Biochemist: The target is a bacterial GIY-YIG domain-containing protein: MQAYVYIMASAPYGTLYTGVTTNLKQRVWQHKSKIDLSCFTARYEVLNLVYYETSQSIQSAIKREKQLKRWRRRWKIELIEKMNLDWRDLYSSI

The starting nanobody, numbered sequentially along its chain: QVQLQESGGGLVQAGGSLRLSCTVSGRILSISASGWFRQAAGKGREFVAAMSWSDDFTYHTDSVKGRFTISKDSAKNTMYLQMNSLKPEDTAVYYCAHVNIYTSGRRSRRITNWGQGTQVTVSS

Structural biologist: All structures and outcomes here are computed predictions, with nothing measured in an assay.

Biochemist: The first candidate changes the binder's A to D at position 50, R to T at 109 and I to E at 111. How does it fare?

Structural biologist: It ranks far worse, so the start remains our template, the design to beat. In CDR2, D50 presses against target W29, which alanine only grazed, and binder S32 loses its backbone hydrogen bond to that tryptophan. The CDR3 changes make little contact, and blame can't be assigned yet.

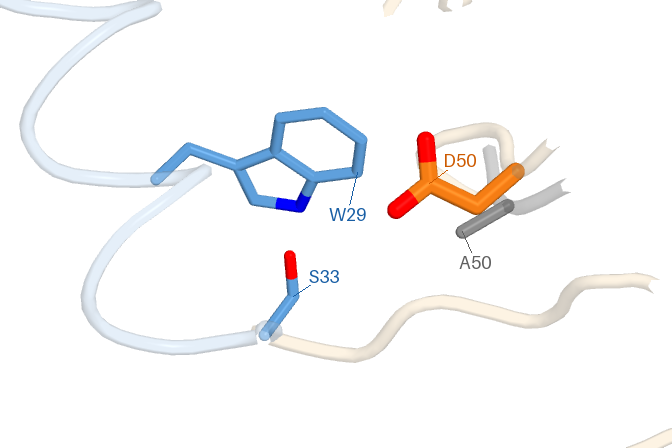
A to D at position 50 near target W29 and S33, with the old side chain gray, the new orange and target residues blue. The close-ups each come from a single predicted structure, whose polar contacts are dashed; the text follows the consensus of the predictions, so the two can differ.

Biochemist: What about I to V at 31, Y to D at 59 and I to E at 111?

Structural biologist: That comes out ahead in the prediction and becomes the template. In CDR1, valine keeps isoleucine's contacts with target K32 and Y91. D59 lies loosely near target W29, Q30 and K34, while E111 has no steady partner. Binder R106 no longer sits close to target R88, possibly easing repulsion, though binder D55 loses its salt bridge to target K25. No single change can take the credit.

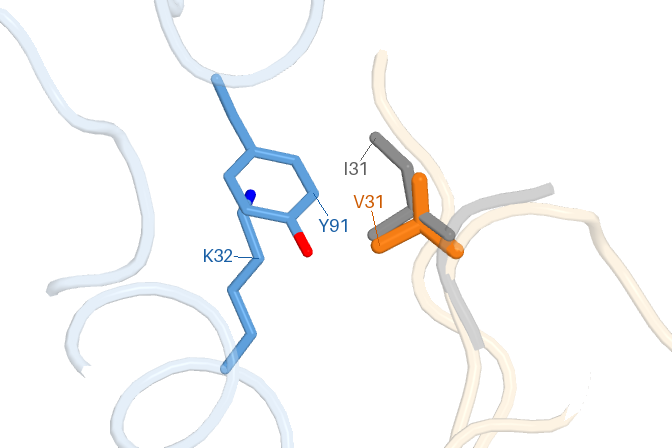
I to V at position 31, with target K32 and Y91.

Biochemist: And D to W at 55 alone?

Structural biologist: It ranks about the same, so the template stays. The large CDR2 ring rests against target K25, W29 and Y91, where aspartate made little contact. Binder V31 loses touch with target K32, perhaps offsetting the gain.

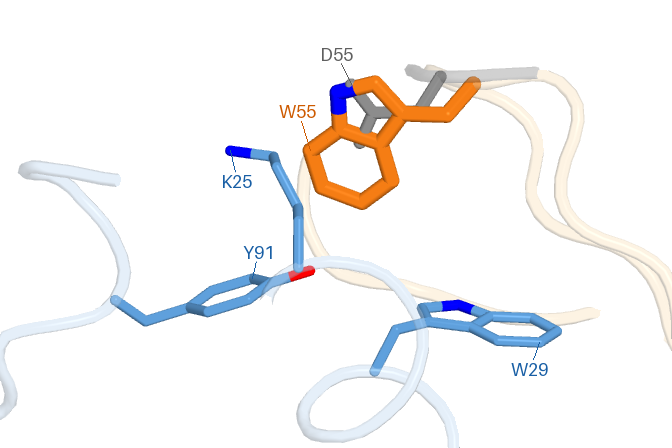
D to W at position 55, with target K25, W29 and Y91.

Biochemist: Next, V to L at 31, D to V at 55 and S to G at 108?

Structural biologist: Binding is predicted to be far weaker, and the binder can't be placed reliably. In the template, CDR3's S108 lies against target L47 and hydrogen-bonds to N48. Glycine removes the hydroxyl and may loosen the loop, but the other changes could also matter.

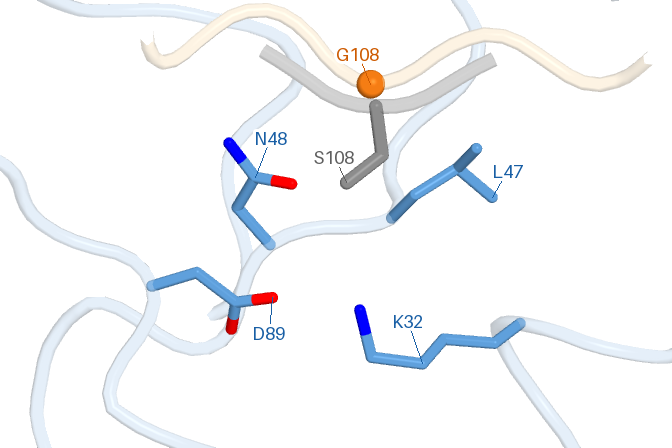
S to G at position 108, with target K32, L47, N48 and D89.

Biochemist: How do A to L at 33 and S to N at 52 do?

Structural biologist: They come out far behind in the prediction, with no dependable docking. Both small original residues, from CDR1 and CDR2, nestle against target W29. Larger ones plausibly leave its ring too little room.

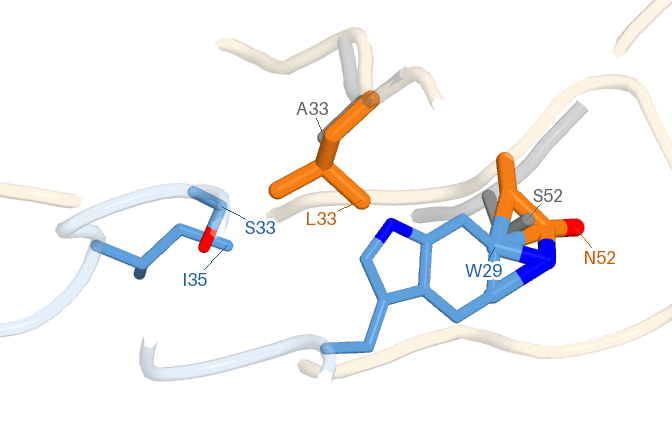
A to L at position 33 and S to N at 52, with target W29, S33 and I35.

Biochemist: Take F to Q at 57, R to V at 107 and S to T at 108.

Structural biologist: This ranks far worse, and its placement is uncertain. CDR2's F57 covered target K25, Q26 and W29, a broad surface glutamine would struggle to match. Threonine keeps a hydroxyl but adds a branch that might crowd the site by target N48. R107 was only lightly engaged.

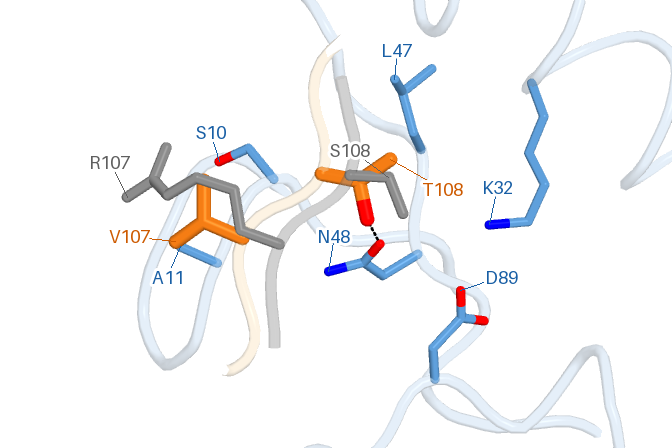
S to T at position 108 and R to V at 107, with target S10, A11, L47 and N48 among those drawn.

Biochemist: What of A to T at 50, S to R at 52 and R to L at 106?

Structural biologist: It is expected to be a much weaker binder, without a trustworthy bound structure. Arginine at 52 may crowd target W29. In CDR3, R106 lay against target P12 and made a backbone hydrogen bond to N48, which leucine could in principle keep. The effects can't be separated.

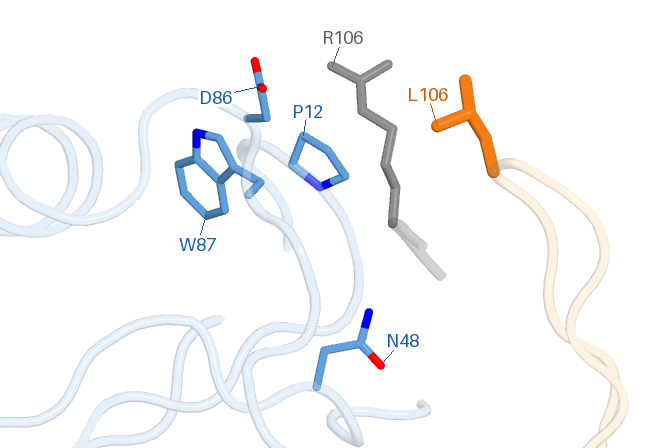
R to L at position 106, laid onto the template's pose, with target P12, N48, D86 and W87.

Biochemist: And R to L at 107 with S to P at 108?

Structural biologist: The pair is predicted to destabilize the complex greatly, leaving the binding geometry unresolved. Proline has neither a hydroxyl nor a backbone NH to offer target N48, and it constrains the loop. That makes it a likelier cause than losing R107's light contacts.

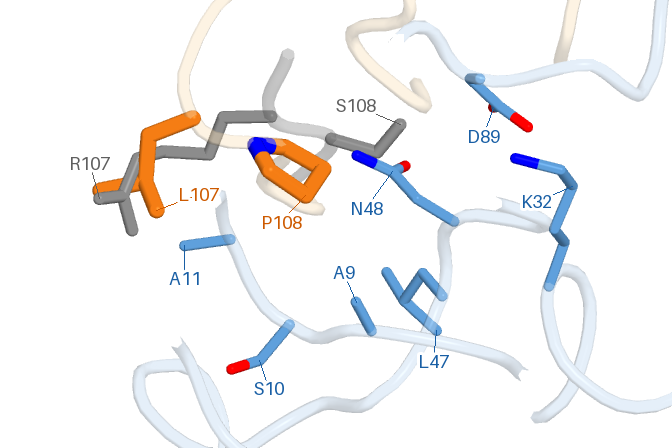
S to P at position 108 and R to L at 107, with target S10, A11, L47 and N48 among those drawn.

Biochemist: What does R to T at 109 do by itself?

Structural biologist: It ranks worse. Either residue only skims target E45 and L47. Binder D55 regains its salt bridge to target K25, while binder V31 loses target K32. These contacts don't clearly explain the drop, though arginine's charge may suit the nearby glutamate.

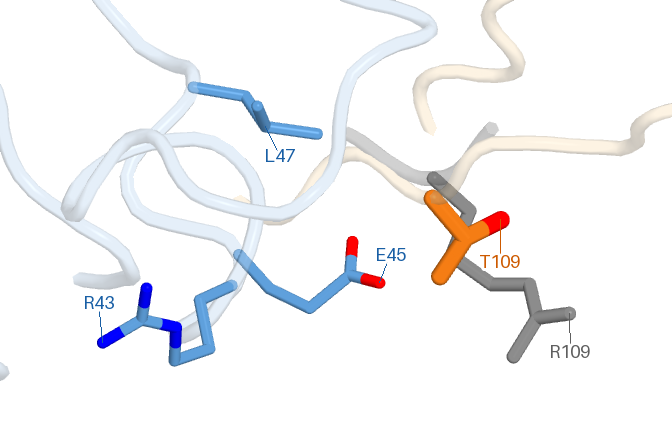
R to T at position 109, with target R43, E45 and L47.

Biochemist: Then S to Y at 32, V to A at 99 and S to K at 108?

Structural biologist: That falls far behind in the prediction. K108 forms a salt bridge with target D89, but approaches the like-charged target K32 and loses serine's hydrogen bond to N48. Binder Y32 meets target K32 and S33 but lacks the old backbone bond to W29, and CDR3's A99 no longer reaches target I35. The new ion pair apparently can't repay these losses.

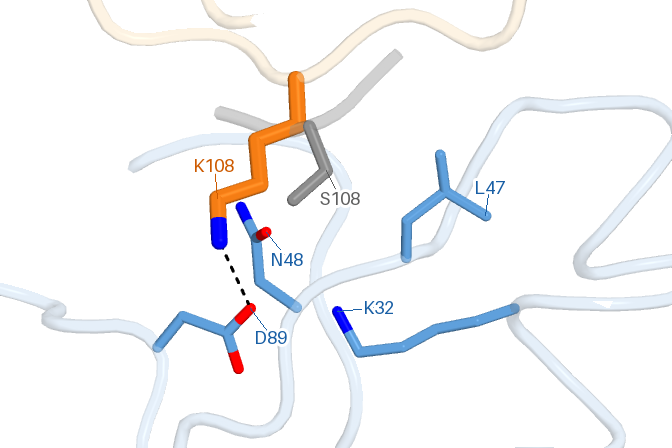
S to K at position 108, with target K32, L47, N48 and D89.

Biochemist: How about D to W at 55 with T to I at 112?

Structural biologist: This is predicted to bind more tightly, and both changes enter the template. W55 again spans target K25, W29 and Y91. In CDR3, isoleucine takes over threonine's contact with target I35, probably a better hydrophobic match. Since W55 alone made little difference, the gain points to I112, by itself or in partnership with the tryptophan.

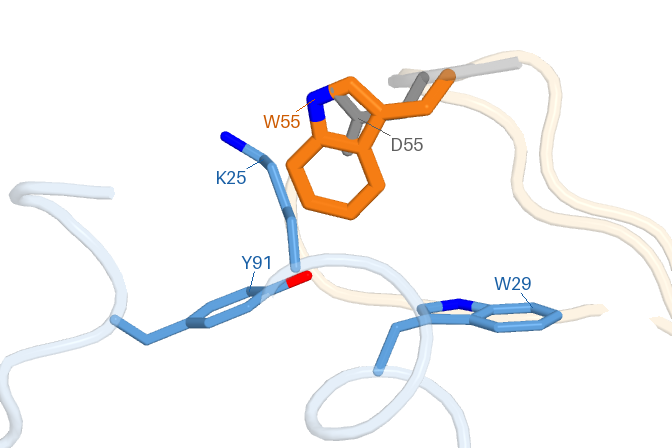
D to W at position 55, with target K25, W29 and Y91.

Biochemist: And D to S at 59 with R to L at 107?

Structural biologist: The candidate ranks worse. L107 makes firmer contact with target A11, while S59 only brushes target I35. Binder R110 now lies close to the positive target K34, so removing the acid at 59 may leave that patch less well balanced.

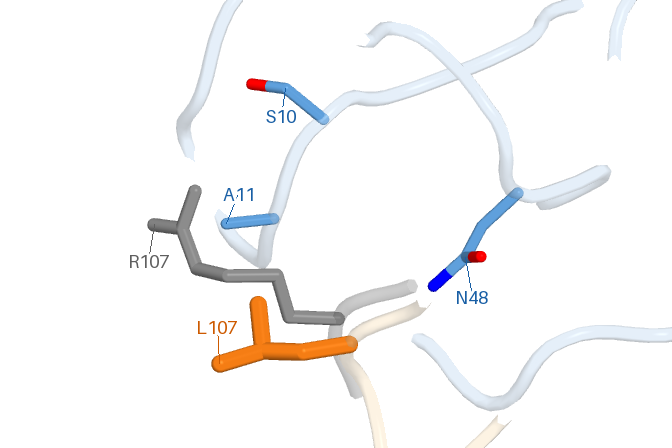
R to L at position 107, with target S10, A11 and N48.

Biochemist: What happens with A to L at 97?

Structural biologist: Much weaker binding is predicted. At the base of CDR3, leucine presses on target I35, which alanine only grazed, and binder V99 loses contact with target S33. The added bulk may disturb the fit despite its hydrophobic partner.

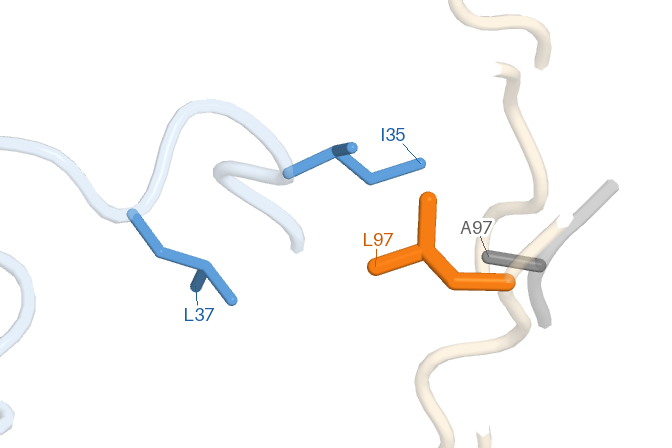
A to L at position 97, with target I35 and L37.

Biochemist: And A to D at 50 on its own?

Structural biologist: It is predicted to stabilize the complex and is carried forward. Alanine hardly reached target W29, whereas aspartate now forms a salt bridge with target K34. The binder's framework residues F37 and R45 also gain contact with target L37. In the first candidate, this change had different companions and a different template, and made no such bridge.

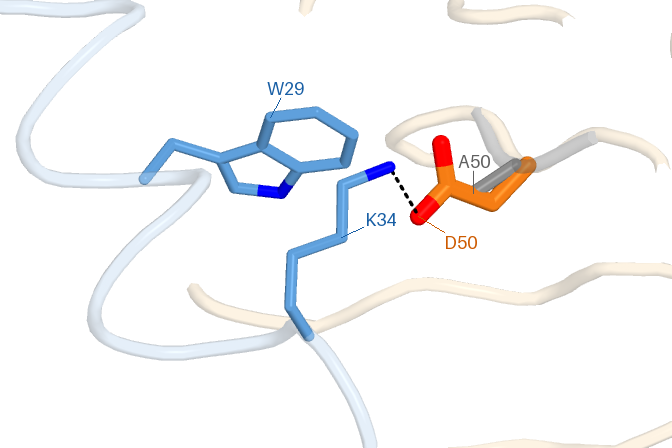
A to D at position 50, with target W29 and K34.

Biochemist: What about M to Y at 51?

Structural biologist: It ranks far worse. Methionine touched target W29 lightly, and tyrosine finds no steady partner. Binder V31, S32 and F37 lose their respective contacts with target Y91, W29 and L37, suggesting the ring distorts the binder around CDR2.

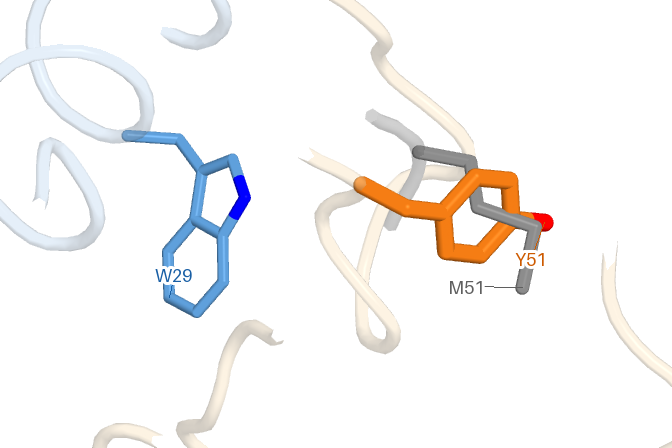
M to Y at position 51, with target W29.

Biochemist: And A to S at 97?

Structural biologist: The prediction is essentially unchanged, and the template keeps alanine. Serine skims target I35 just as alanine does. Alongside the leucine result, this suggests size matters more here than polarity.

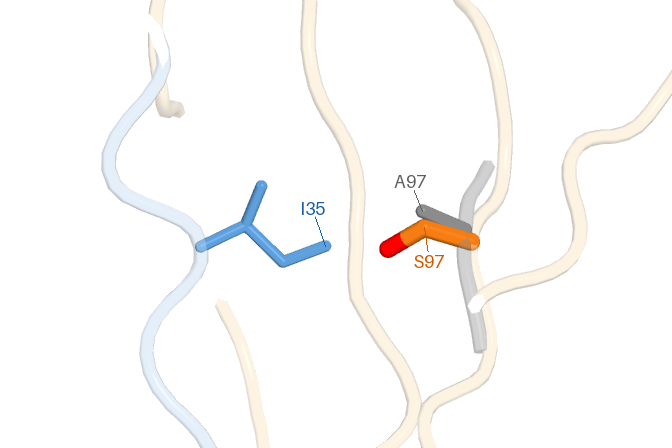
A to S at position 97, with target I35.

Biochemist: How do F to W at 57, S to G at 108 and R to T at 109 fare?

Structural biologist: They come out far behind in the prediction, with no reliable placement. Tryptophan may be too large for phenylalanine's site by target K25, Q26 and W29. But glycine removes the serine that bonds to target N48, and T109 already ranked worse alone, so the ring may not be responsible.

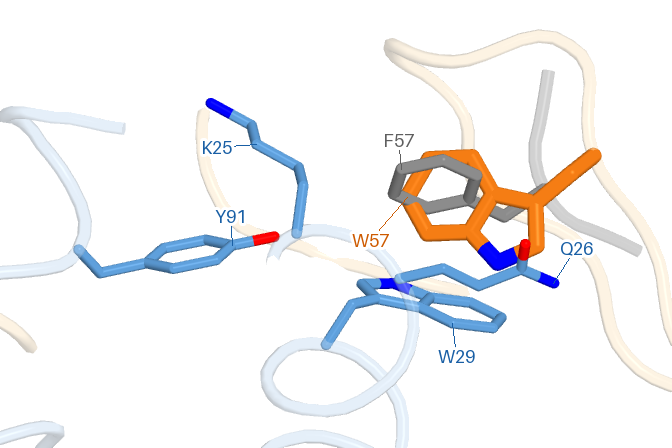
F to W at position 57, laid onto the template's pose, with target K25, Q26, W29 and Y91.

Biochemist: And V to I at 31 with D to A at 50?

Structural biologist: That is expected to be a weaker binder, so the template stands. Isoleucine contacts target Y91 as valine does. Alanine gives up the salt bridge to target K34, and the framework loses its hold on target L37. This mirrors the earlier gain, implicating position 50.

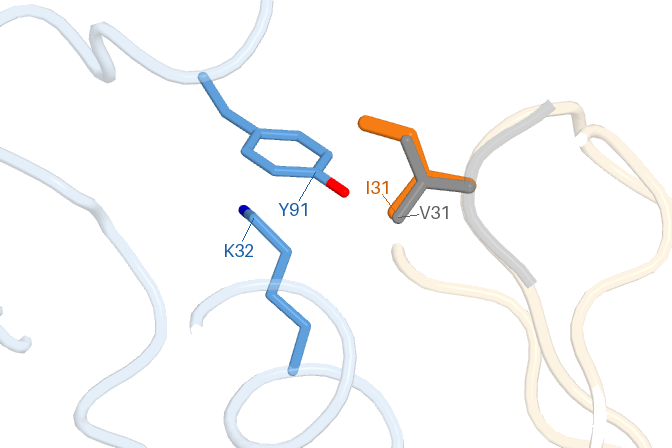
V to I at position 31, with target K32 and Y91.

Biochemist: Which design is best overall?

Structural biologist: The current template ranks far better than the start and has a confidently predicted interface. It carries V31, D50, W55, D59, E111 and I112: QVQLQESGGGLVQAGGSLRLSCTVSGRILSVSASGWFRQAAGKGREFVADMSWSWDFTDHTDSVKGRFTISKDSAKNTMYLQMNSLKPEDTAVYYCAHVNIYTSGRRSRREINWGQGTQVTVSS

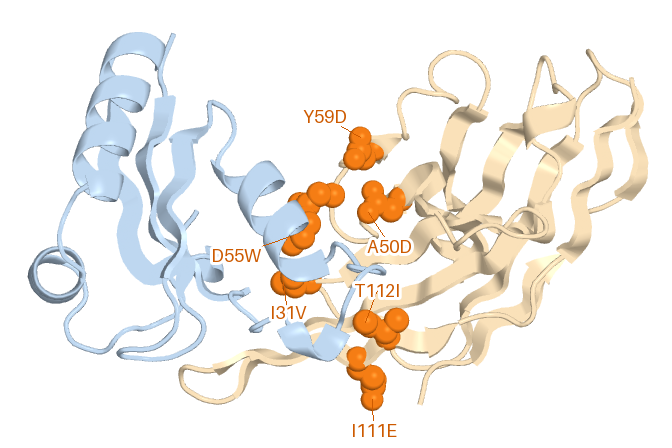
The final complex, with the target pale blue, the binder pale orange and side chains that differ from the start as orange spheres.

Biochemist: So what does this target want from a binder?

Structural biologist: The predictions favor acidic side chains facing target K34: D50 has the clearest support, and D59 also forms a salt bridge there in the final design. They favor hydrophobic cover for target I35 and L37, from binder F37, V99, I112 and W114. Around target W29, they favor small residues at binder 33 and 52, the backbone bond from S32, and aromatic rings at 55 and 57, with V31 against target Y91.

In CDR3, keep serine at 108 for target N48, although its replacements always came with other changes. Keep R109 too, along with R106 and R110, which hydrogen-bond to the target's backbone. Avoid a large side chain at 97 and tyrosine at 51, and don't assume that an added contact means tighter predicted binding.